Designing a minibinder against a SUI1 domain-containing protein

The target is a SUI1 domain-containing protein from Cellvibrionales.

Target sequence: MSSSRLVYSTDTHFPPPSPVARESLGIKGDTVIKISWQSKGRKAKGVTLLSGFHLSRTELRNLAKHLKRGCCTGGTIKNDQIEIQGDQRDKLIQLLTNMGFQTQKVGG

Starting binder sequence: SKEEIIRRIKEKSDAYDEYSLRFMFAMGLVEKFIAKNGAEKLPDEVIEQIRQYPLYLGQLAQQIYDLTIELRNQ

Structure prediction before any mutation:
């Protein structure tokens, strides 16, 4: 069989793939994820709200799972938005940017 | 040790979960591009970037399997 880049030998090392940015494909989806924090009194940690997704339900569910794990906290999906317990804005900016999303803090 | 092997399995499982998600997003972008521009316009560098995901994920899966066998042999 002709050789290919898909090799099965034990000497093959594949580095982590680079992310494919939406801008690299010229896709203009207005995909800036808006991040806000809403809080009420000291009995509640508040919630960080993420909106502006243009994702399928499956994509959104899997993204939410990843974000909850990365923040070590709970969260839910409501009205195509992701809610993460507490003020996780800085961590979520890091996680989403690492996934190739653009983010914008709004409010707070 | 069993604890170290378990830690390595978890590390690679976490990486597998992350890159599976990135692959899903990358394929979603490709689908949107093809719908708008046609498949023939898809850049070669994007095709190469997409191709790297199965290679990396396959490598992680093999490493998890090997560690699982090592753990079982403890």
């Amino acid at each position: 069989m002709s050789s290919s880049r898909l090799v099965y030998s034990t000497d093959t090392h594949f580095p982590p793939p680079s992310p494919v940015a939406r801008e690299s494909l010229g896709i203009k989806g207005d995909t800036v994820i808006k991040i806000s924090w809403q809080s009420k009194g000291r009995k509640a940690k508040g919630v960080t709200l993420l909106s502006g997704f243009h994702l399928s339900r499956t994509e959104l569910r899997n993204l939410a799972k990843h974000l909850k794990r990365g923040c070590c906290t709970g969260g839910t999906i409501k009205n195509d938005q992701i809610e993460i317990q507490g003020d996780q804005r800085d961590k979520l900016i890091q996680l989403l940017t690492n996934m190739g999303f653009q983010t914008q803090k709004v409010g707070g | 040790s069993k604890e170290e092997i378990i830690r390595r399995i978890k590390e690679k499982s976490d990486a597998y979960d992350e890159y599976s998600l990135r692959f899903m997003f990358a394929m979603g972008l490709v689908e949107k591009f093809i719908a708008k521009n046609g498949a023939e316009k898809l850049p070669d560098e994007v095709i190469e970037q997409i191709r790297q995901y199965p290679l990396y994920l396959g490598q992680l899966a093999q490493q998890i399997y090997d560690l699982t066998i090592e753990l079982r042999n403890q």

All structures and binding outcomes here are predictions from modeled target–binder complexes, not measurements.

1. Q: What does Arg22Gln, in the binder's first helix, do to the starting design? A: It ranks about the same. Like arginine, glutamine hydrogen-bonds to the backbone of target Asn98 and rests against target Met99, so a positive charge seems unnecessary for these contacts. The starting design remains the incumbent, the best design so far and the basis of the next step.

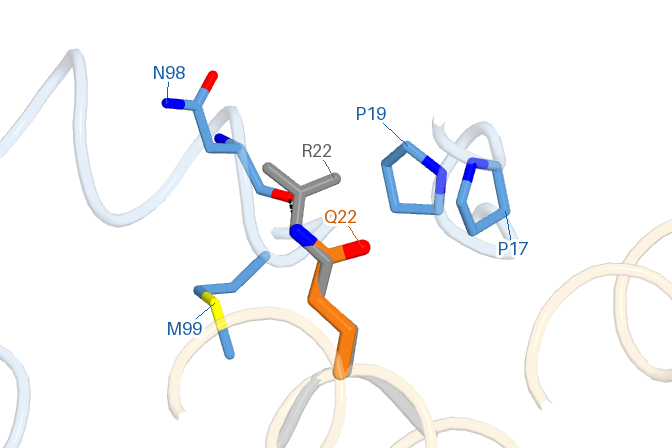
Arg22Gln near target Asn98 and Met99, with the old side chain in gray, the new one in orange and target residues in blue. The close-ups each come from a single predicted structure, whose polar contacts are dashed; the discussion ignores those that don't recur across predictions.

2. Q: How does the binder fare with Pro43Ile in a loop and Tyr56Trp in its second helix? A: It ranks lower, and both mutations are dropped. Position 43 only grazes the target either way. Tryptophan keeps tyrosine's contacts with target Pro15, Pro16 and Pro17 and adds Phe14, but binder Gln59 loses its hydrogen bond to the backbone of that phenylalanine. The larger ring may disturb its neighbor, though losing the loop proline could also matter.

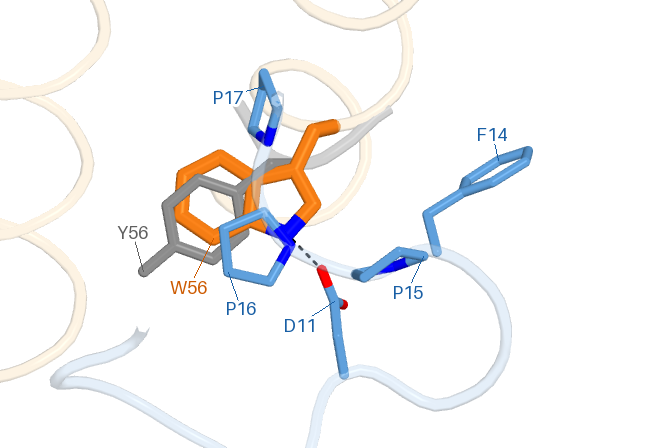
Tyr56Trp beside target Phe14, Pro15, Pro16 and Pro17.

3. Q: What about Leu21Phe in the first helix with Tyr56Val in the second? A: Predicted binding is weaker, so the incumbent stays. Phenylalanine meets the same target residues as leucine (Asn62, Leu63, His66 and Met99), while valine reaches target Phe14 but gives up Pro15 and Pro16. The binder shifts, gaining some polar contacts as its Met24 leaves target Glu59 and Asn62. Extra bulk at 21, the missing ring at 56 or both could be responsible.

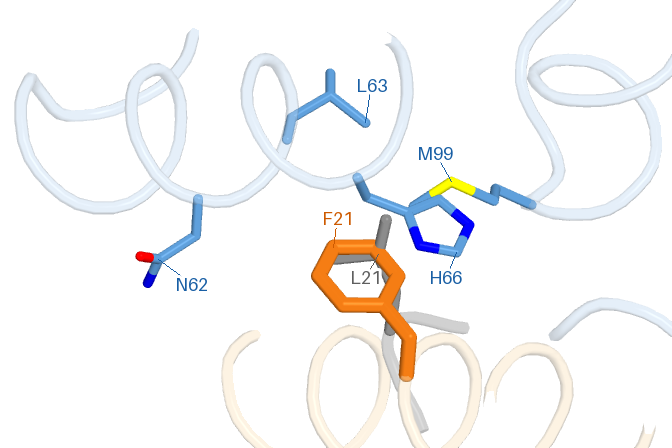
Leu21Phe among target Asn62, Leu63, His66 and Met99.

4. Q: Does Asp17Tyr, in the first helix, change the prediction? A: The design comes out about level and is not kept. Aspartate's salt bridge with target Arg69 gives way to a tyrosine lying against the same residue. Aromatic rings can sit well against arginine, so one interaction may roughly replace the other.

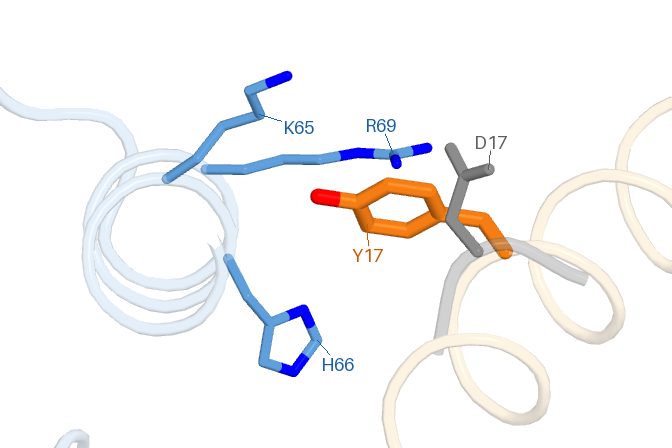
Asp17Tyr with target Lys65, His66 and Arg69.

5. Q: What follows from Gln59Asn, which shortens a second-helix side chain by one carbon? A: The design ranks worse, and glutamine stays. Glutamine touches target His13 and Phe14 and hydrogen-bonds to the Phe14 backbone, whereas asparagine keeps only the packing with Phe14. Both carry an amide, so the difference probably lies in reach.

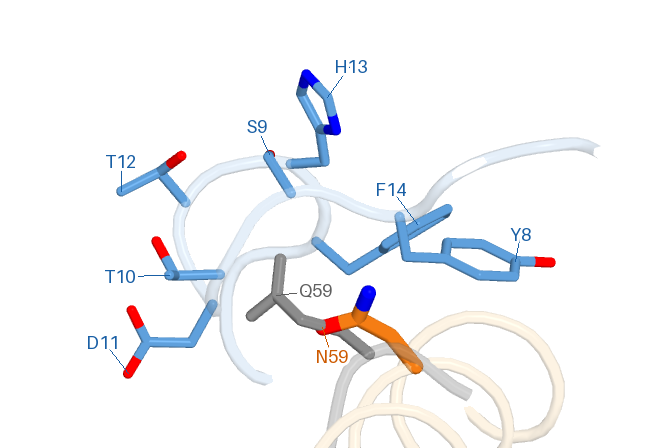
Gln59Asn beside the target stretch from Tyr8 to Phe14.

6. Q: Where does Phe25Leu, in the first helix, leave the design? A: It ranks higher and becomes the incumbent. Phenylalanine contacts target Leu55, Glu59, Leu63, Met99 and Phe101, of which leucine retains Leu55, Glu59 and Phe101. The contacts alone do not explain the gain. A smaller, branched side chain may simply fit this largely hydrophobic patch more comfortably.

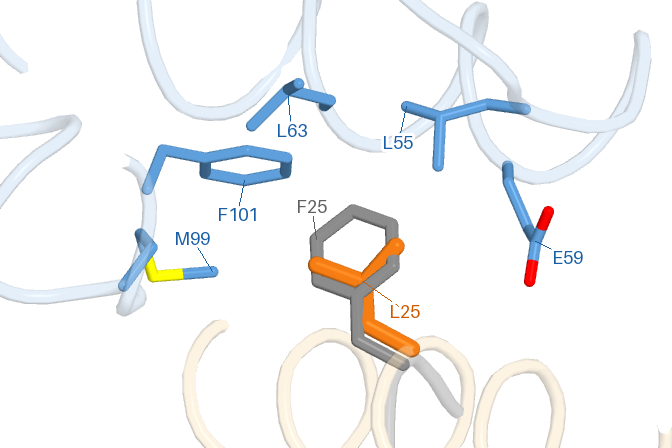
Phe25Leu among target Leu55, Glu59, Leu63, Met99 and Phe101.

7. Q: What happens with Tyr19Phe and Leu25Pro, both in the first helix? A: By the model, the design is far less likely to bind, and it is discarded. In the incumbent, binder Tyr19 lies against target Pro16 and Pro17, and binder Leu25 against target Leu55, Glu59 and Phe101. The variant cannot be placed reliably, so its contacts are unknown. Proline is the likelier culprit because it breaks a helix's backbone hydrogen bonding, but neither mutation is tested alone.

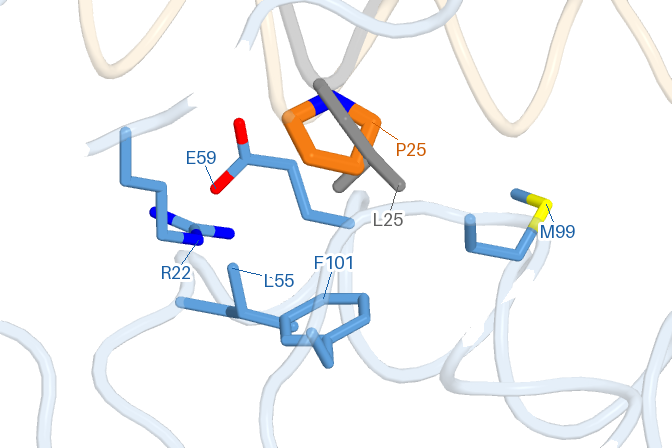
Leu25Pro, laid onto the earlier design's pose, near target Leu55, Glu59, Met99 and Phe101.

8. Q: How do Asp14Met in the first helix and Glu45Tyr in the second compare with the incumbent? A: The ranking hardly moves, and neither is kept. Methionine loses aspartate's salt bridge to target Arg69 and finds no lasting partner. Tyrosine hydrogen-bonds to the backbone of target Ser24, the residue glutamate also bonds to. Neither acidic side chain appears essential.

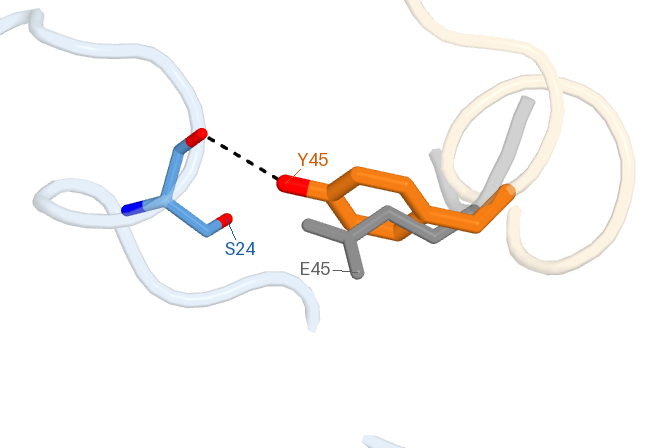
Glu45Tyr next to target Ser24.

9. Q: What is the effect of Leu29Glu and Tyr53Glu, which put an acid in each of these helices? A: The pair comes out behind in the prediction and is set aside. Binder Glu29 forms a salt bridge with target Arg22 but loses leucine's contact with target Ile27. Binder Glu53 still touches target Pro17, without tyrosine's hydrogen bond to the backbone of target Ser18. The new charge pairing apparently cannot make up for what is lost.

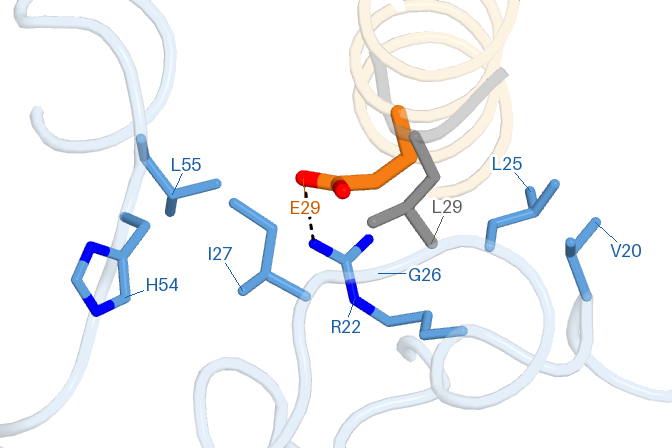
Leu29Glu with target Val20, Arg22, Leu25 and Ile27.

10. Q: What do Met24Leu and Ala26Leu do in the first helix? A: Predicted binding is stronger, and both join the incumbent. Binder Leu24 keeps methionine's contacts with target Thr58 and Glu59 and adds Asn62. Alanine at 26 only brushes target Val20, and leucine there has no consistent partner. Elsewhere, binder Leu29 reaches target Leu25, and binder Gln49 hydrogen-bonds to the backbone of target Ser18. The benefit may be partly indirect, and this step cannot assign it to either mutation.

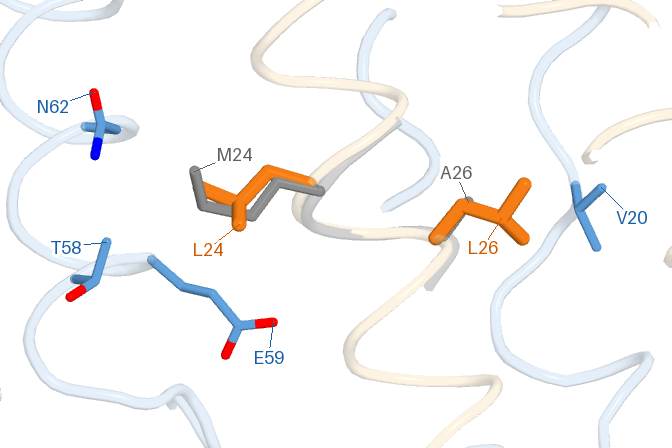
Met24Leu and Ala26Leu with target Val20, Thr58, Glu59 and Asn62.

11. Q: How does the model treat Leu21Ile and Leu29Ser, also in the first helix? A: It ranks the variant lower, so both leucines stay. Isoleucine holds on to target His66 and Met99 but not Asn62 or Leu63. Serine hydrogen-bonds to target Arg22, replacing leucine's packing against target Arg22 and Leu25. Thinner packing at either site plausibly explains the decline.

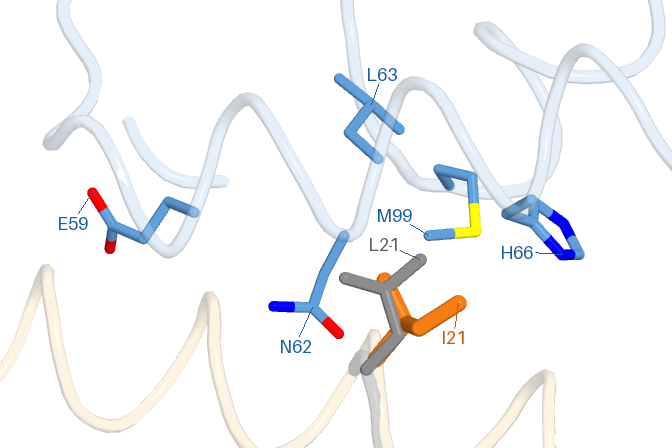
Leu21Ile near target Asn62, Leu63, His66 and Met99.

12. Q: What comes of Arg22Trp in the first helix with Leu55Pro in the second? A: The design ranks far worse and is dropped. Tryptophan stays against target Met99 but loses arginine's hydrogen bonding and packing with target Asn98. Proline touches target Phe14, as leucine does, yet may strain the second helix. Either change could contribute to the fall.

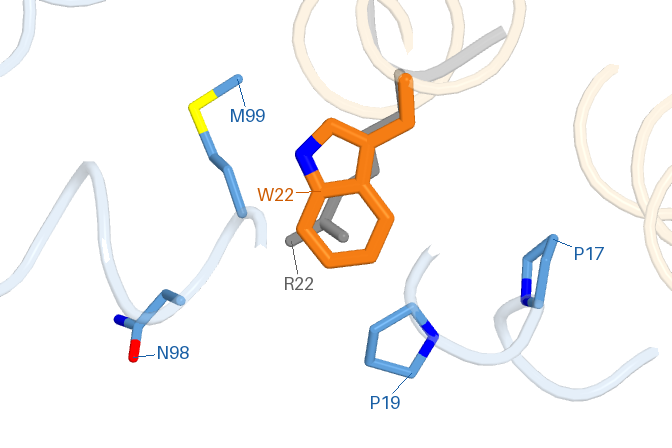
Arg22Trp with target Pro17, Pro19, Asn98 and Met99.

13. Q: Do Val46Ile and Gln52Tyr, both in the second helix, make a difference? A: Predicted binding is essentially unchanged, and the incumbent stands. Isoleucine adds target Val20 to valine's contact with target Leu25. Tyrosine keeps glutamine's contact with target Pro17, reaches target Phe14 and hydrogen-bonds to the backbone of target Pro15. Added contacts do not guarantee a better ranking.

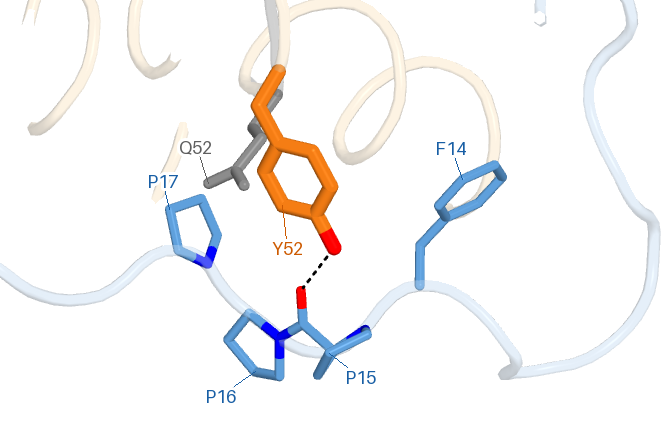
Gln52Tyr alongside target Phe14, Pro15, Pro16 and Pro17.

14. Q: How does the binder fare with Arg22Lys in the first helix and Tyr56Phe in the second? A: It comes out ahead in the prediction, and both mutations are carried forward. Lysine still touches target Asn98 and Met99 and hydrogen-bonds to Asn98, though no longer to its backbone. Phenylalanine covers target Pro15, Pro16 and Pro17 as tyrosine does, suggesting that the prolines need the ring more than the hydroxyl. Binder Leu25 also gains contact with target Met99. Which mutation brings the gain is unresolved.

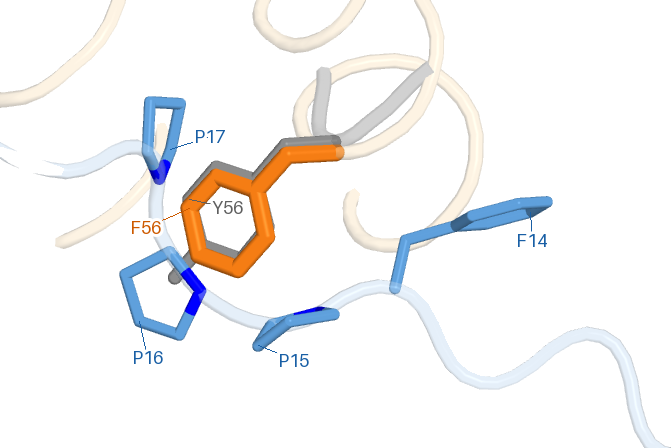
Tyr56Phe beside target Phe14, Pro15, Pro16 and Pro17.

15. Q: What about the first-helix neighbors Leu25Arg and Leu26Met? A: Predicted binding is far weaker, and the pair is rejected. In the incumbent, binder Leu25 sits among target Leu55, Glu59, Met99 and Phe101, while binder Leu26 makes no lasting contact. The model finds no dependable arrangement for the variant. A charge forced into that mostly hydrophobic patch is a likely cause, although it is not isolated here.

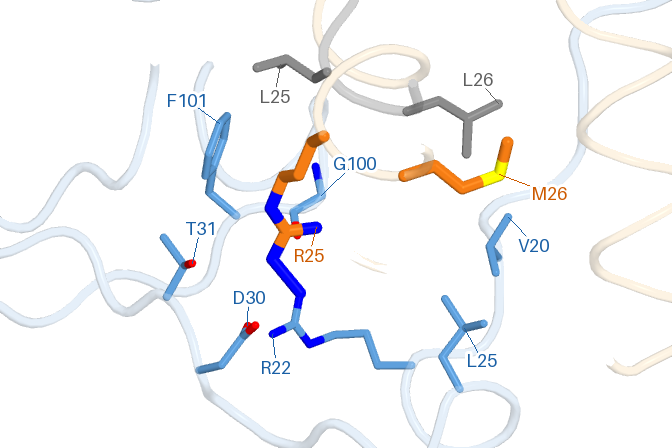
Leu25Arg and Leu26Met with target Val20, Arg22, Leu25 and Phe101.

16. Q: Where do Lys32His in the first helix and Gln59Tyr in the second place the design? A: It ranks lower, and neither is kept. Histidine touches target Ile27 and avoids lysine's close approach to the like-charged target Arg22, but loses the hydrogen bond to the backbone of target His54. Tyrosine still meets target His13 and Phe14, without glutamine's backbone hydrogen bond. That echoes step 5, though either lost bond could matter.

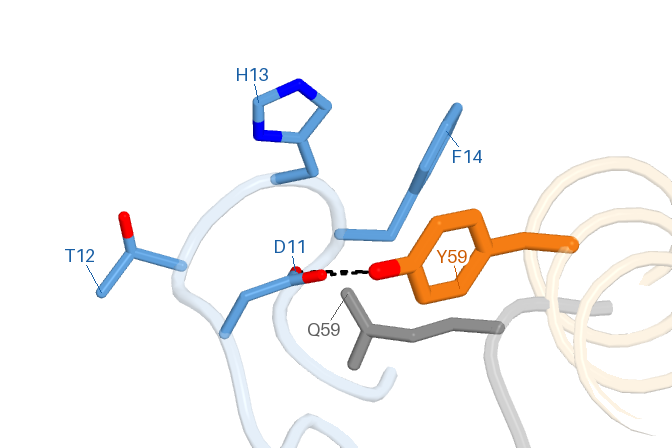
Gln59Tyr near target Asp11, Thr12, His13 and Phe14.

17. Q: What does Lys22Gln do on its own in the first helix? A: The model finds the design less likely to bind, so lysine stays. Glutamine keeps target Met99 and picks up Pro19, but loses the hydrogen bond and packing with target Asn98. In step 1, glutamine holds Asn98 at no apparent cost. Together, these steps suggest that engaging Asn98 matters more than charge, and that glutamine's ability to do so depends on the surrounding sequence.

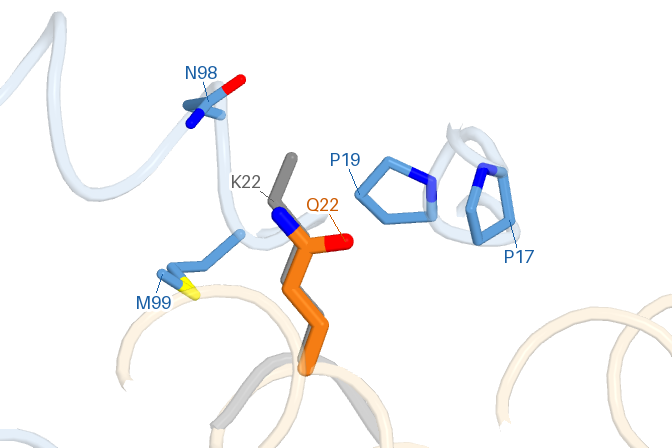
Lys22Gln with target Pro17, Pro19, Asn98 and Met99.

18. Q: What happens when Leu24Met restores a starting residue in the first helix? A: The prediction is roughly a tie, and the incumbent keeps leucine. Both side chains lie against target Glu59 and Asn62, and methionine also reaches Thr58. This hints that Ala26Leu matters in step 10, although the binder has changed since then.

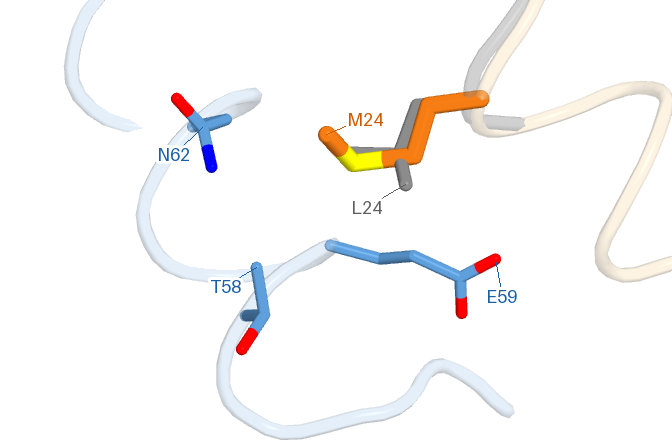
Leu24Met beside target Thr58, Glu59 and Asn62.

The best design overall is the incumbent from step 14, carrying Arg22Lys, Met24Leu, Phe25Leu, Ala26Leu and Tyr56Phe. It ranks far better than the start, and the model is confident in its interface.

Final binder sequence: SKEEIIRRIKEKSDAYDEYSLKFLLLMGLVEKFIAKNGAEKLPDEVIEQIRQYPLFLGQLAQQIYDLTIELRNQ

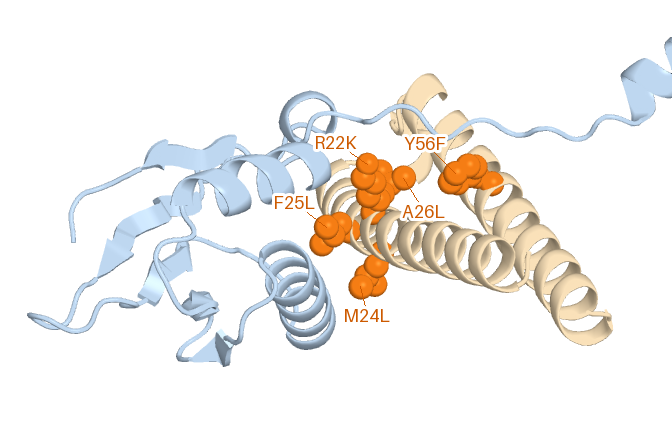
The whole final complex, with the target in pale blue, the binder in pale orange and side chains that differ from the start as orange spheres.

On the binder's first helix, the predictions favor leucine at 25 for the patch formed by target Leu55, Met99 and Phe101. They also favor a side chain at 22 that hydrogen-bonds to target Asn98, as lysine does. Paired mutations give less direct support for leucine at 21, against target Leu63 and His66, at 29, against target Leu25 and Ile27, and at 26. Position 24 accepts leucine or methionine.

On the second helix, they favor glutamine at 59, long enough to bond to the backbone of target Phe14. Phenylalanine at 56 appears to suit the target's run of prolines. Binder positions 14, 17, 45, 46 and 52 tolerate the mutations tried. The predictions argue most strongly against designs with proline inside either helix or arginine at 25, and more mildly against those with polar replacements at 29, though each of these comes with a second mutation.